# Side-chain requirements of a nanobody against a Desulfovibrio SPOR domain-containing protein

The target was a SPOR domain-containing protein from Desulfovibrio, possibly a single domain of it: MINICGTFHVHIGTFACPKEAQKLASTLVQQGFSASNPAPIHRNGHALWTVRVGSYPNIRQARSVSSSLAEQHPDVRIKPAI

The starting nanobody, numbered sequentially along its chain, was: EVQLVESGGGLVQAGDSLRLSCTASGRIPSDDAMAWFRQAPGKEREFVSVIVRFIDYTDYADSVRGRFSISADSAKNTVYLQMNSLKPEDTAVYYCAVAEVDQETNVITEEGLKHWGQGTQVTVSS

This is the structural model for those sequences.
């Protein structure tokens, strides 16, 4: 038995500009999604900002949300929350 | 029915690396798990590594964590196991498997293991 433990986020995208990331996160909240403040990450020495929705307790719920967002955000991915 | 063919096994020295490949005869849904198991002589088959592509998830048995790396090439219907810093205790037949993931419980059960390869021998001498 192998458990995929934890919860899941739906990652919308990664942005260089924090103001653009925050604007998208706010728009998602207005649309009824549980978007949090964009999270900073570092990639190749550059600060970037991720926009995500969640968390969800299982893959099926995350998949349902991902599907509803995919038309407007074709790069959406489901990832385990850390 | 999907058939899985492993390759890349062989005889190597302790400390060496090998890369195993597992190629599927048909398309594997991205929400199925692809996994590696191994069985040493006289032992039960044990989990080695798993990848679930559609959620970018990988995991490893504690005995191989940090030394082995799983990856996939969906265009080639292939999953890889890069095995570094090999030890004599890694000697086993390595099997590729495809499993259904229960998306409500996030679990892969033995009943979910629906396709197995025939295995490839890896032998690590001291």
């Amino acid at each position: 038995m192998i458990n995929i433990c934890g919860t899941f986020h739906v990652h919308i995208g990664t942005f260089a500009c924090p103001k653009e990331a925050q604007k998208l996160a706010s728009t998602l909240v207005q649309q009824g999604f549980s978007a949090s403040n964009p999270a900073p990450i570092h990639r190749n020495g550059h600060a970037l900002w991720t926009v995500r929705v969640g968390s969800y307790p299982n893959i099926r719920q995350a998949r349902s949300v991902s599907s509803s967002l995919a038309e407007q955000h074709p790069d959406v991915r489901i990832k385990p929350a850390i | 029915e999907v058939q899985l063919v492993e390759s890349g096994g062989g005889l190597v020295q302790a400390g060496d690396s090998l890369r195993l490949s597992c190629t599927a005869s048909g398309r594997i849904p991205s929400d199925d798990a692809m996994a590696w198991f191994r069985q040493a002589p006289g032992k039960e088959r044990e989990f080695v590594s798993v990848i679930v592509r559609f959620i970018d998830y990988t995991d490893y048995a504690d005995s191989v964590r940090g030394r082995f790396s799983i990856s996939a090439d969906s265009a080639k219907n292939t999953v890889y196991l890069q095995m570094n810093s090999l030890k004599p205790e890694d000697t086993a037949v390595y099997y590729c498997a495809v499993a259904e993931v229960d998306q409500e419980t996030n679990v892969i059960t033995e009943e979910g293991l629906k396709h197995w390869g025939q295995g490839t021998q890896v032998t690590v001498s001291s």

All structures were computed, and calculation, not measurement, decided whether a change strengthened binding, weakened it or left it alone.

## CDR3 and its supporting loops

The first variant combined Y57I in CDR2 with E104D in CDR3 and was predicted to bind about as well as the starting design, which remained the incumbent. Isoleucine kept the tyrosine's contacts with target I4 and P80 and also reached F8, although binder F54 lost target I78 and binder I55 lost target I4. The shorter acid at 104 preserved the salt bridge to target R60.

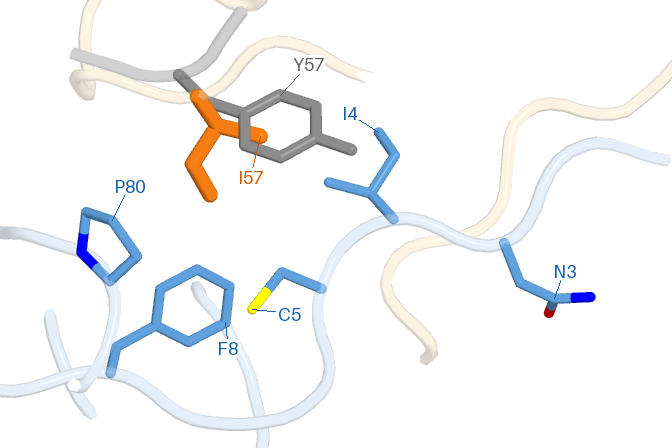
Y57I beside target I4, F8 and P80, with the old side chain gray, the new one orange and target residues blue. Dashes in these pictures mark polar contacts in a single prediction; the description keeps to bonds found in a majority of the models.

Y57F, E104R and N106Q together were predicted to bind far worse. No reliable complex emerged, so only the old contacts offer clues. Arginine at 104 would face target R60 with a like charge, while the longer glutamine might not reproduce the hydrogen bonds from binder N106 to the backbone of target P57 and I59.

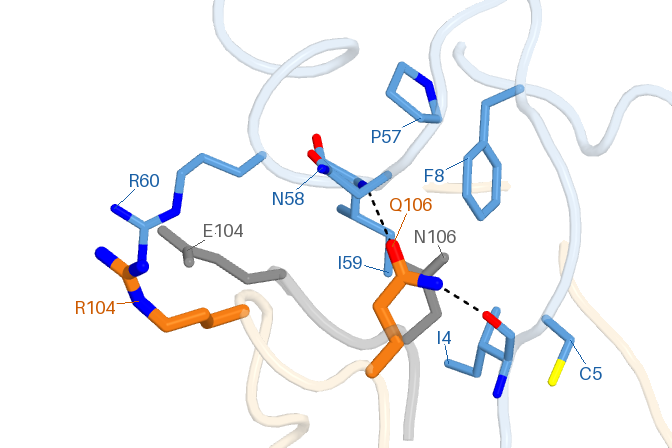
N106Q and E104R with target I4, P57, N58, I59 and R60.

A variant carrying D31P in CDR1 with N106V and I108L in CDR3 came out behind in the prediction, with its placement uncertain. Proline could not replace the salt bridge from binder D31 to target R63, and valine lacked the hydrogen-bonding amide of N106. Leucine also reshaped the side chain lying against target I2.

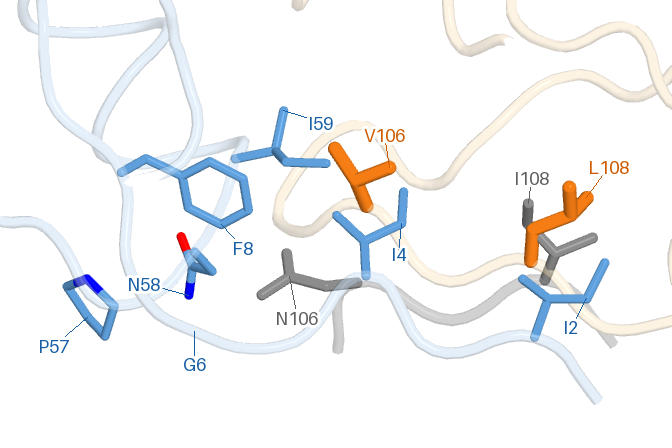
N106V and I108L, laid onto the earlier design's pose, with target I2, I4, P57 and I59.

The combination of V50Y, Y57I and I108T was computed to be strongly unfavorable and gave no dependable pose. Y57I had been tolerated in the first variant, so suspicion fell on the other two. A bulky tyrosine replaced a valine that only grazed target I2, and a polar threonine replaced an isoleucine resting on that same hydrophobic residue.

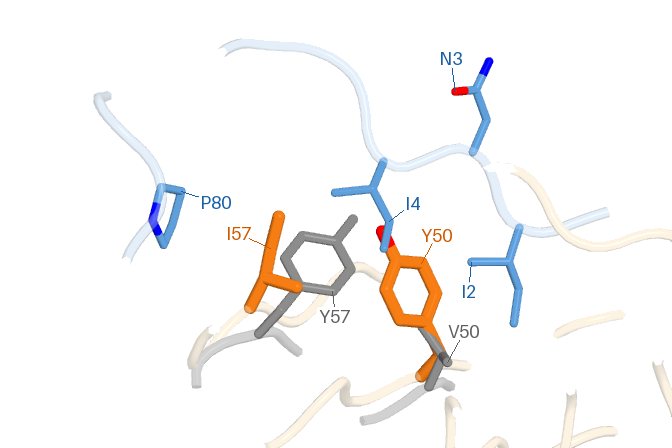
Y57I and V50Y with target I2, I4 and P80.

D31E, F54W and I108F were jointly predicted to impair binding. Binder F54 had nestled against target I59, R63 and I78, and binder I108 against target I2. All three replacements were larger, which suggests crowding, but the model could not settle on a complex that would show it.

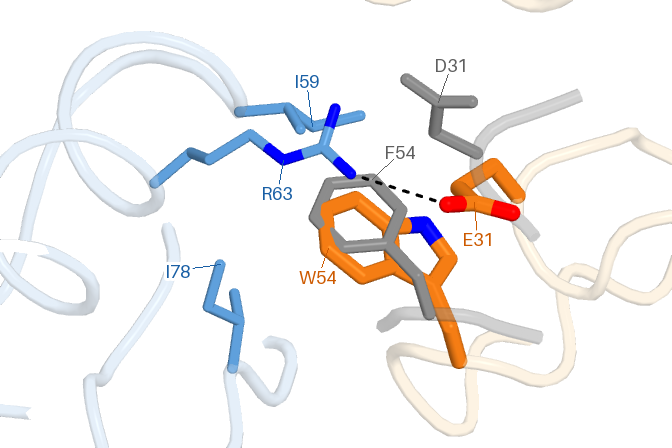
F54W and D31E with target I59, R63 and I78.

Two CDR2 substitutions, V52L and D56N, were predicted to diminish binding and left the pose unresolved. Binder V52 had only brushed target I4, and binder D56 lay loosely by target I78 and K79. Losing a negative charge near that lysine may have mattered, but such faint contacts explained little.

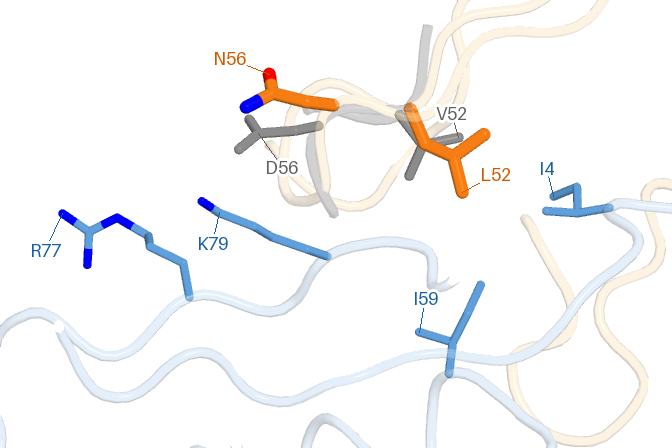
D56N and V52L with target I4, I59, R77 and K79.

I55V, Q103E and T105K together were predicted to improve binding, and this variant became the incumbent. Glutamate at 103 kept the backbone hydrogen bonds to target I59 and R60 and turned a hydrogen bond to R63 into a salt bridge, a plausible source of the gain. Valine at 55 exchanged target I4 for F8 while retaining I59 and I78, and K105 made no lasting contact. Binder Y57 also gained a hydrogen bond to the backbone of target C5. No substitution could be credited alone.

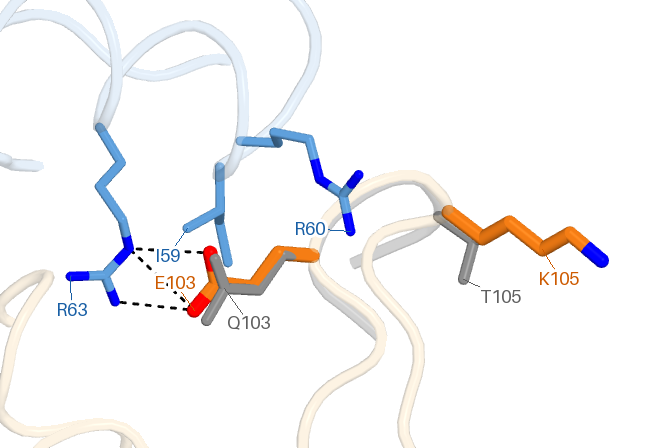
Q103E and T105K with target I59, R60 and R63.

## The surface around target I2 and I4

With D31E, D56N and I108G, the next variant fell far behind in the prediction and could not be placed reliably. The incumbent's D31 and D56 touched the target only lightly, whereas its I108 both hydrogen-bonded to the backbone of target I2 and leaned on that residue. Glycine would remove the hydrophobic contact and probably loosen the paired backbone.

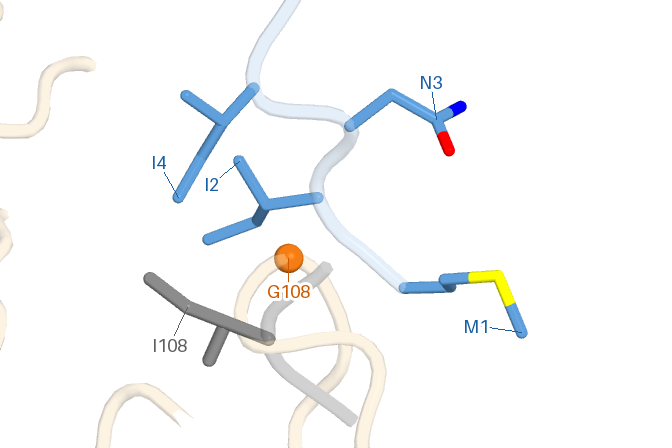
I108G, laid onto the earlier design's pose, with target M1, I2, N3 and I4.

M34V in CDR1 and V52I in CDR2 were predicted to boost binding greatly, and both were carried forward. The extra carbon at 52 turned a glancing approach to target I4 into real packing, as suits a hydrophobic partner. Binder D31 also settled against target R63, while binder F37 and V101 lost contacts with target I2 and I4, respectively. Position 34 had no steady target contact, but it may have contributed by altering the nanobody's interior.

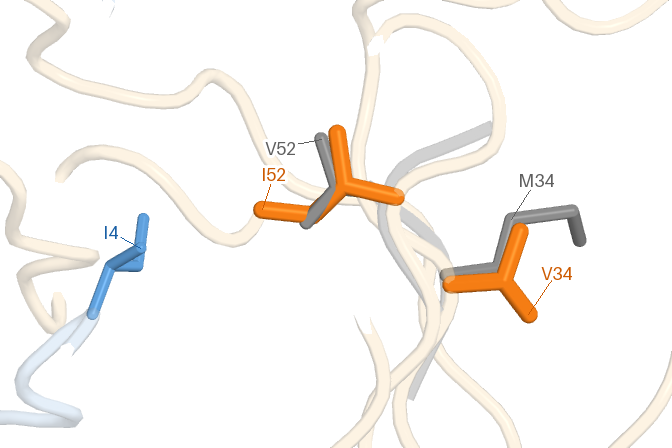
V52I and M34V with target I4.

Pairing A35P with I52D was computed to be highly unfavorable. Aspartate gave up the close fit against target I4 and merely skimmed I4 and I59, leaving a charge beside two hydrocarbon side chains. Proline at 35 grazed target I2 as alanine had, though it may have strained the binder's backbone. New contacts elsewhere, including binder F37 with target I2, evidently did not compensate.

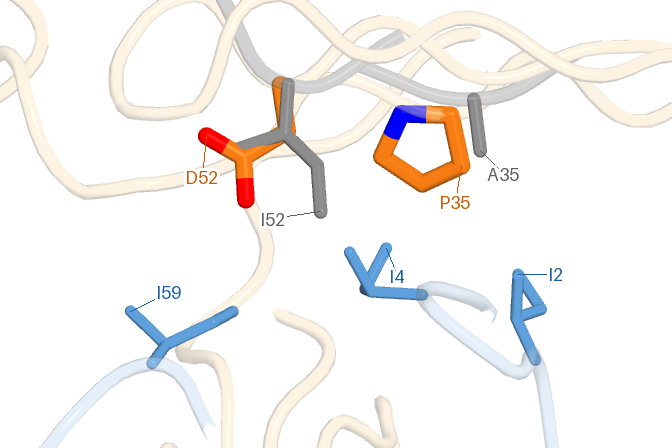
I52D and A35P with target I2, I4 and I59.

The variant with Y57G and V101W was predicted to bind much worse and yielded no trustworthy complex. Glycine removed a side chain that had covered target I4 and P80 and hydrogen-bonded to the backbone of C5. Tryptophan may also have been too large for position 101, where valine had sat just within reach of target I4 and I59.

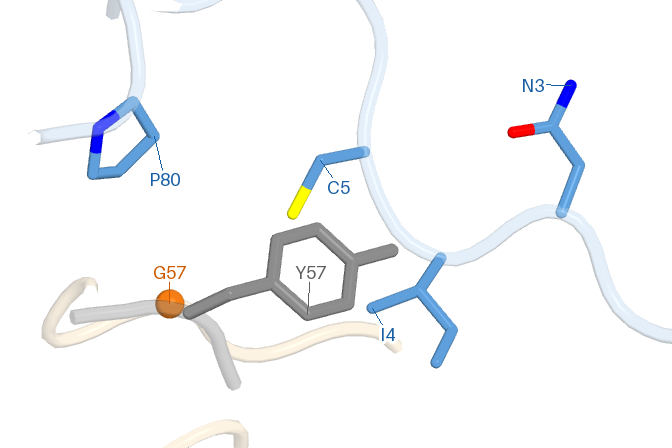
Y57G with target N3, I4, C5 and P80.

D31N, I52R and T109L came out far behind in the prediction, without a well-defined pose. Asparagine removed the charge that had paired with target R63, and binder T109 had been only marginally in contact with target M1. Arginine at 52, like the earlier aspartate, brought a charge toward target I4, suggesting that neither sign suited this hydrophobic spot.

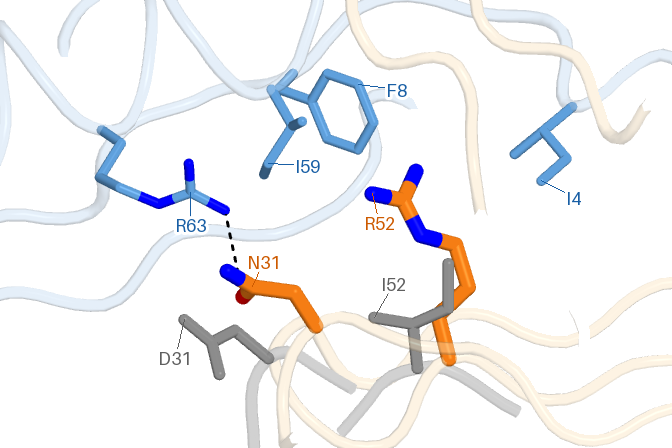
I52R and D31N with target I4, F8, I59 and R63.

D31W with I108T was predicted to diminish binding sharply. Tryptophan still lay against target R63 but could not form the salt bridge. Threonine retained the backbone pairing and contact with target I2 and even added a hydrogen bond to its backbone. That bond apparently did not offset the lost charge pair, the reduced hydrophobicity at 108, or both.

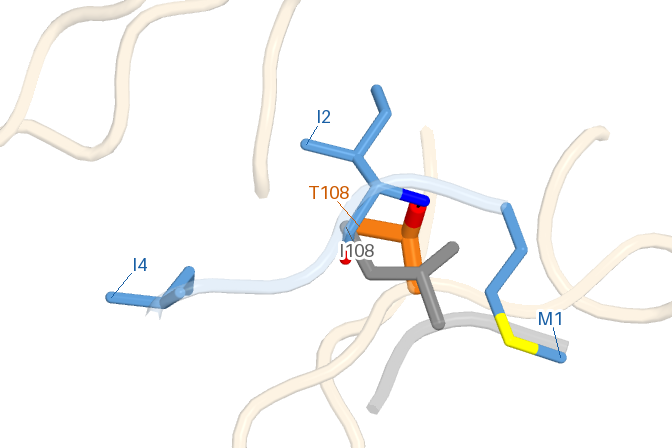
I108T with target M1, I2 and I4.

## The hydrophobic patch at target I59 and the neighboring arginines

V55R and D56A were computed to be very unfavorable, and the docking was uncertain. Binder V55 had fitted against target F8, I59 and I78, a nonpolar patch likely to exclude a long, charged side chain. Alanine at 56 also removed an acid near target K79.

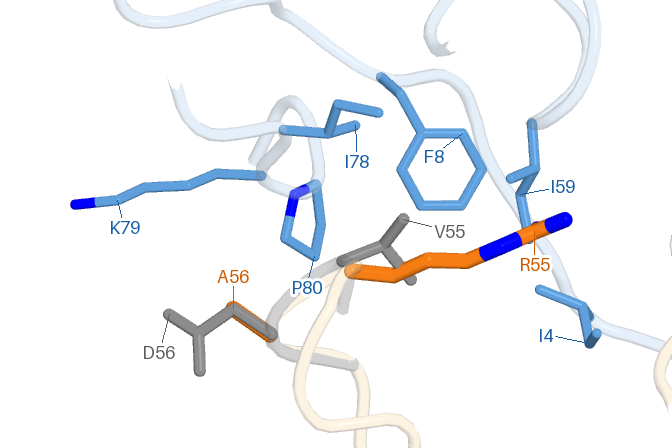
V55R and D56A, laid onto the earlier design's pose, with target F8, I59, I78 and K79.

A variant combining V55I, E103M and L113I was predicted to bind worse. Isoleucine at 55 met the same target residues as valine, and position 113 stayed clear of the target. Methionine kept the backbone hydrogen bonds at 103 but replaced the salt bridge to target R63 with simple packing, again suggesting that an acid was preferred here. Binder E104 also lost its backbone hydrogen bond to target N58.

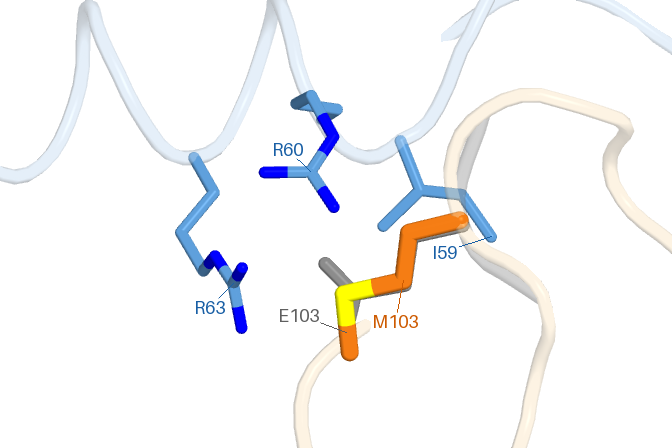
E103M with target I59, R60 and R63.

Together, V55I, E104D and N106T were predicted to impair binding severely, with no credible pose. The first two had each appeared in well-defined complexes, making N106T the likeliest cause. Threonine is polar, but it is shorter and branched, and probably could not reach the backbone of target P57 and I59 as the asparagine amide had.

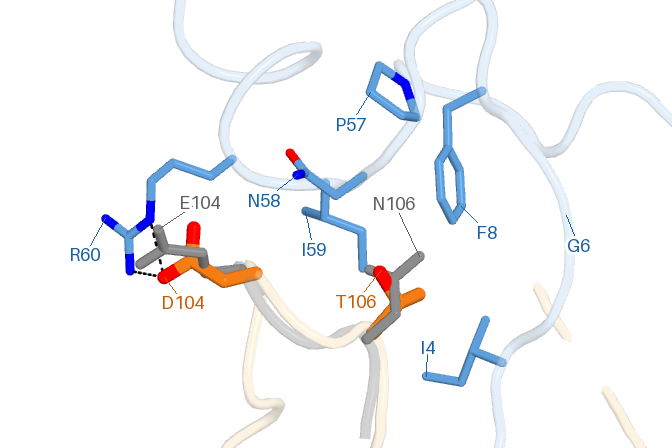
N106T and E104D with target I4, P57, N58, I59 and R60.

E104D with L113I came out ahead in the prediction and became the incumbent. Aspartate kept the backbone hydrogen bond to target N58 and the salt bridge to R60, while binder E103 now paired with R60 as well as R63. The shorter acid may have made room for its neighbor. Binder I108 additionally reached target I4, and binder D31 lost its packing against target R63. I113 made no steady contact, but an indirect contribution could not be excluded.

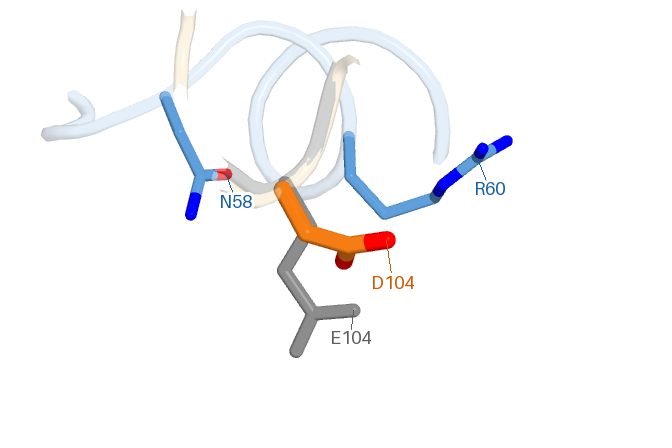
E104D with target N58 and R60.

V55Q, E103L and N106Y were predicted to bind far worse, and no convincing arrangement was found. Glutamine put a polar group toward target F8, I59 and I78, leucine removed the acid shared by target R60 and R63, and tyrosine replaced a compact amide with a bulky ring. Any of these could have been responsible.

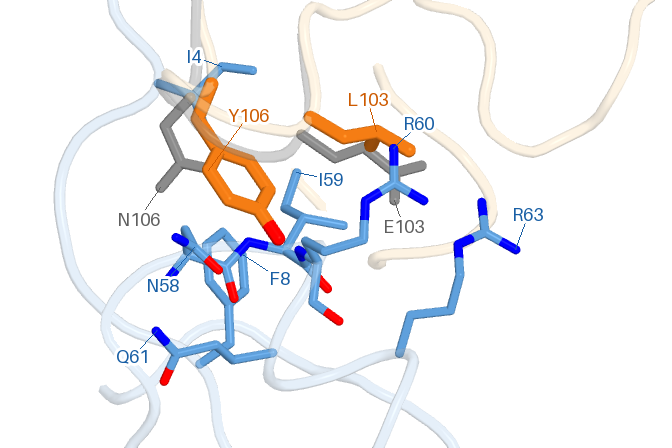
N106Y and E103L, laid onto the earlier design's pose, with target I4, N58, I59, R60 and R63.

The set of V55I, A99F and D104E was computed to be markedly unfavorable. Positions 55 and 104 kept their contacts, and F99 had no steady contact with the target, yet binder N106 lost its packing against target I4 and binder I108 its packing against target I2. The large phenylalanine may have displaced CDR3 from within, although the two reversions could also have contributed.

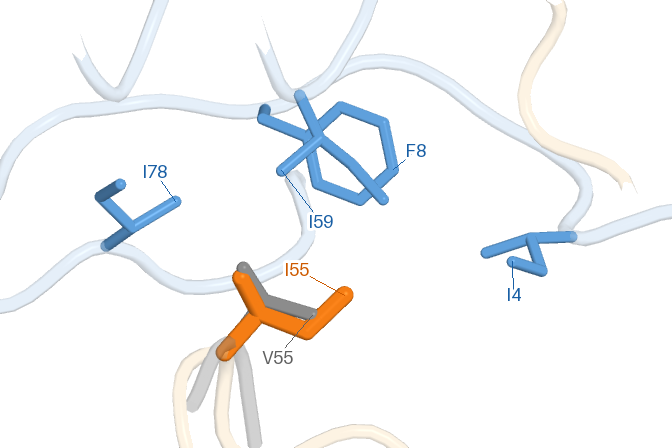
V55I with target I4, F8, I59 and I78.

## The assembled interface

The best design overall was the incumbent formed by E104D and L113I, which also carried M34V, V52I, I55V, Q103E and T105K. It had a confidently modelled interface and was predicted to bind far better than the starting nanobody.

Its sequence was: EVQLVESGGGLVQAGDSLRLSCTASGRIPSDDAVAWFRQAPGKEREFVSVIIRFVDYTDYADSVRGRFSISADSAKNTVYLQMNSLKPEDTAVYYCAVAEVDEDKNVITEEGIKHWGQGTQVTVSS

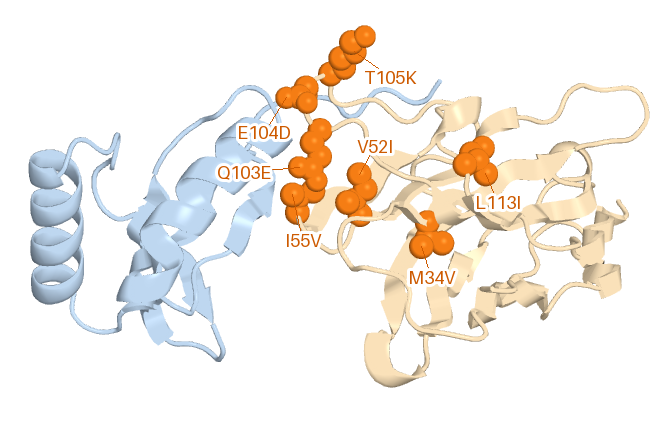
The whole final complex, with the target pale blue, the binder pale orange and side chains that differ from the start shown as orange spheres.

The predictions favored a CDR3 held by backbone hydrogen bonds, from binder 108 to target I2, 106 to I4, and 103 to I59 and R60. They favored asparagine at 106, whose amide reached the backbone of target P57 and I59. Every variant replacing it came out behind, though always with other substitutions present. Facing target R60 and R63, the preferred side chains were acids: binder D31, E103 and D104.

Elsewhere the predictions favored closely fitted nonpolar side chains. These were binder I52 against target I4, V55 and F54 around target I59 and I78, I108 against target I2 and I4, and framework F37 and F47 against target I2. Position 57 took tyrosine, or isoleucine in one variant, over target I4 and P80.

Because substitutions came in groups, the cautions are inferences. The predictions argued against charged or polar side chains at binder 52, 55 and 108, glycine at 57 or 108, loss of the acids facing the target's arginines, and bulky aromatics in place of the small residues at 50, 99 and 101.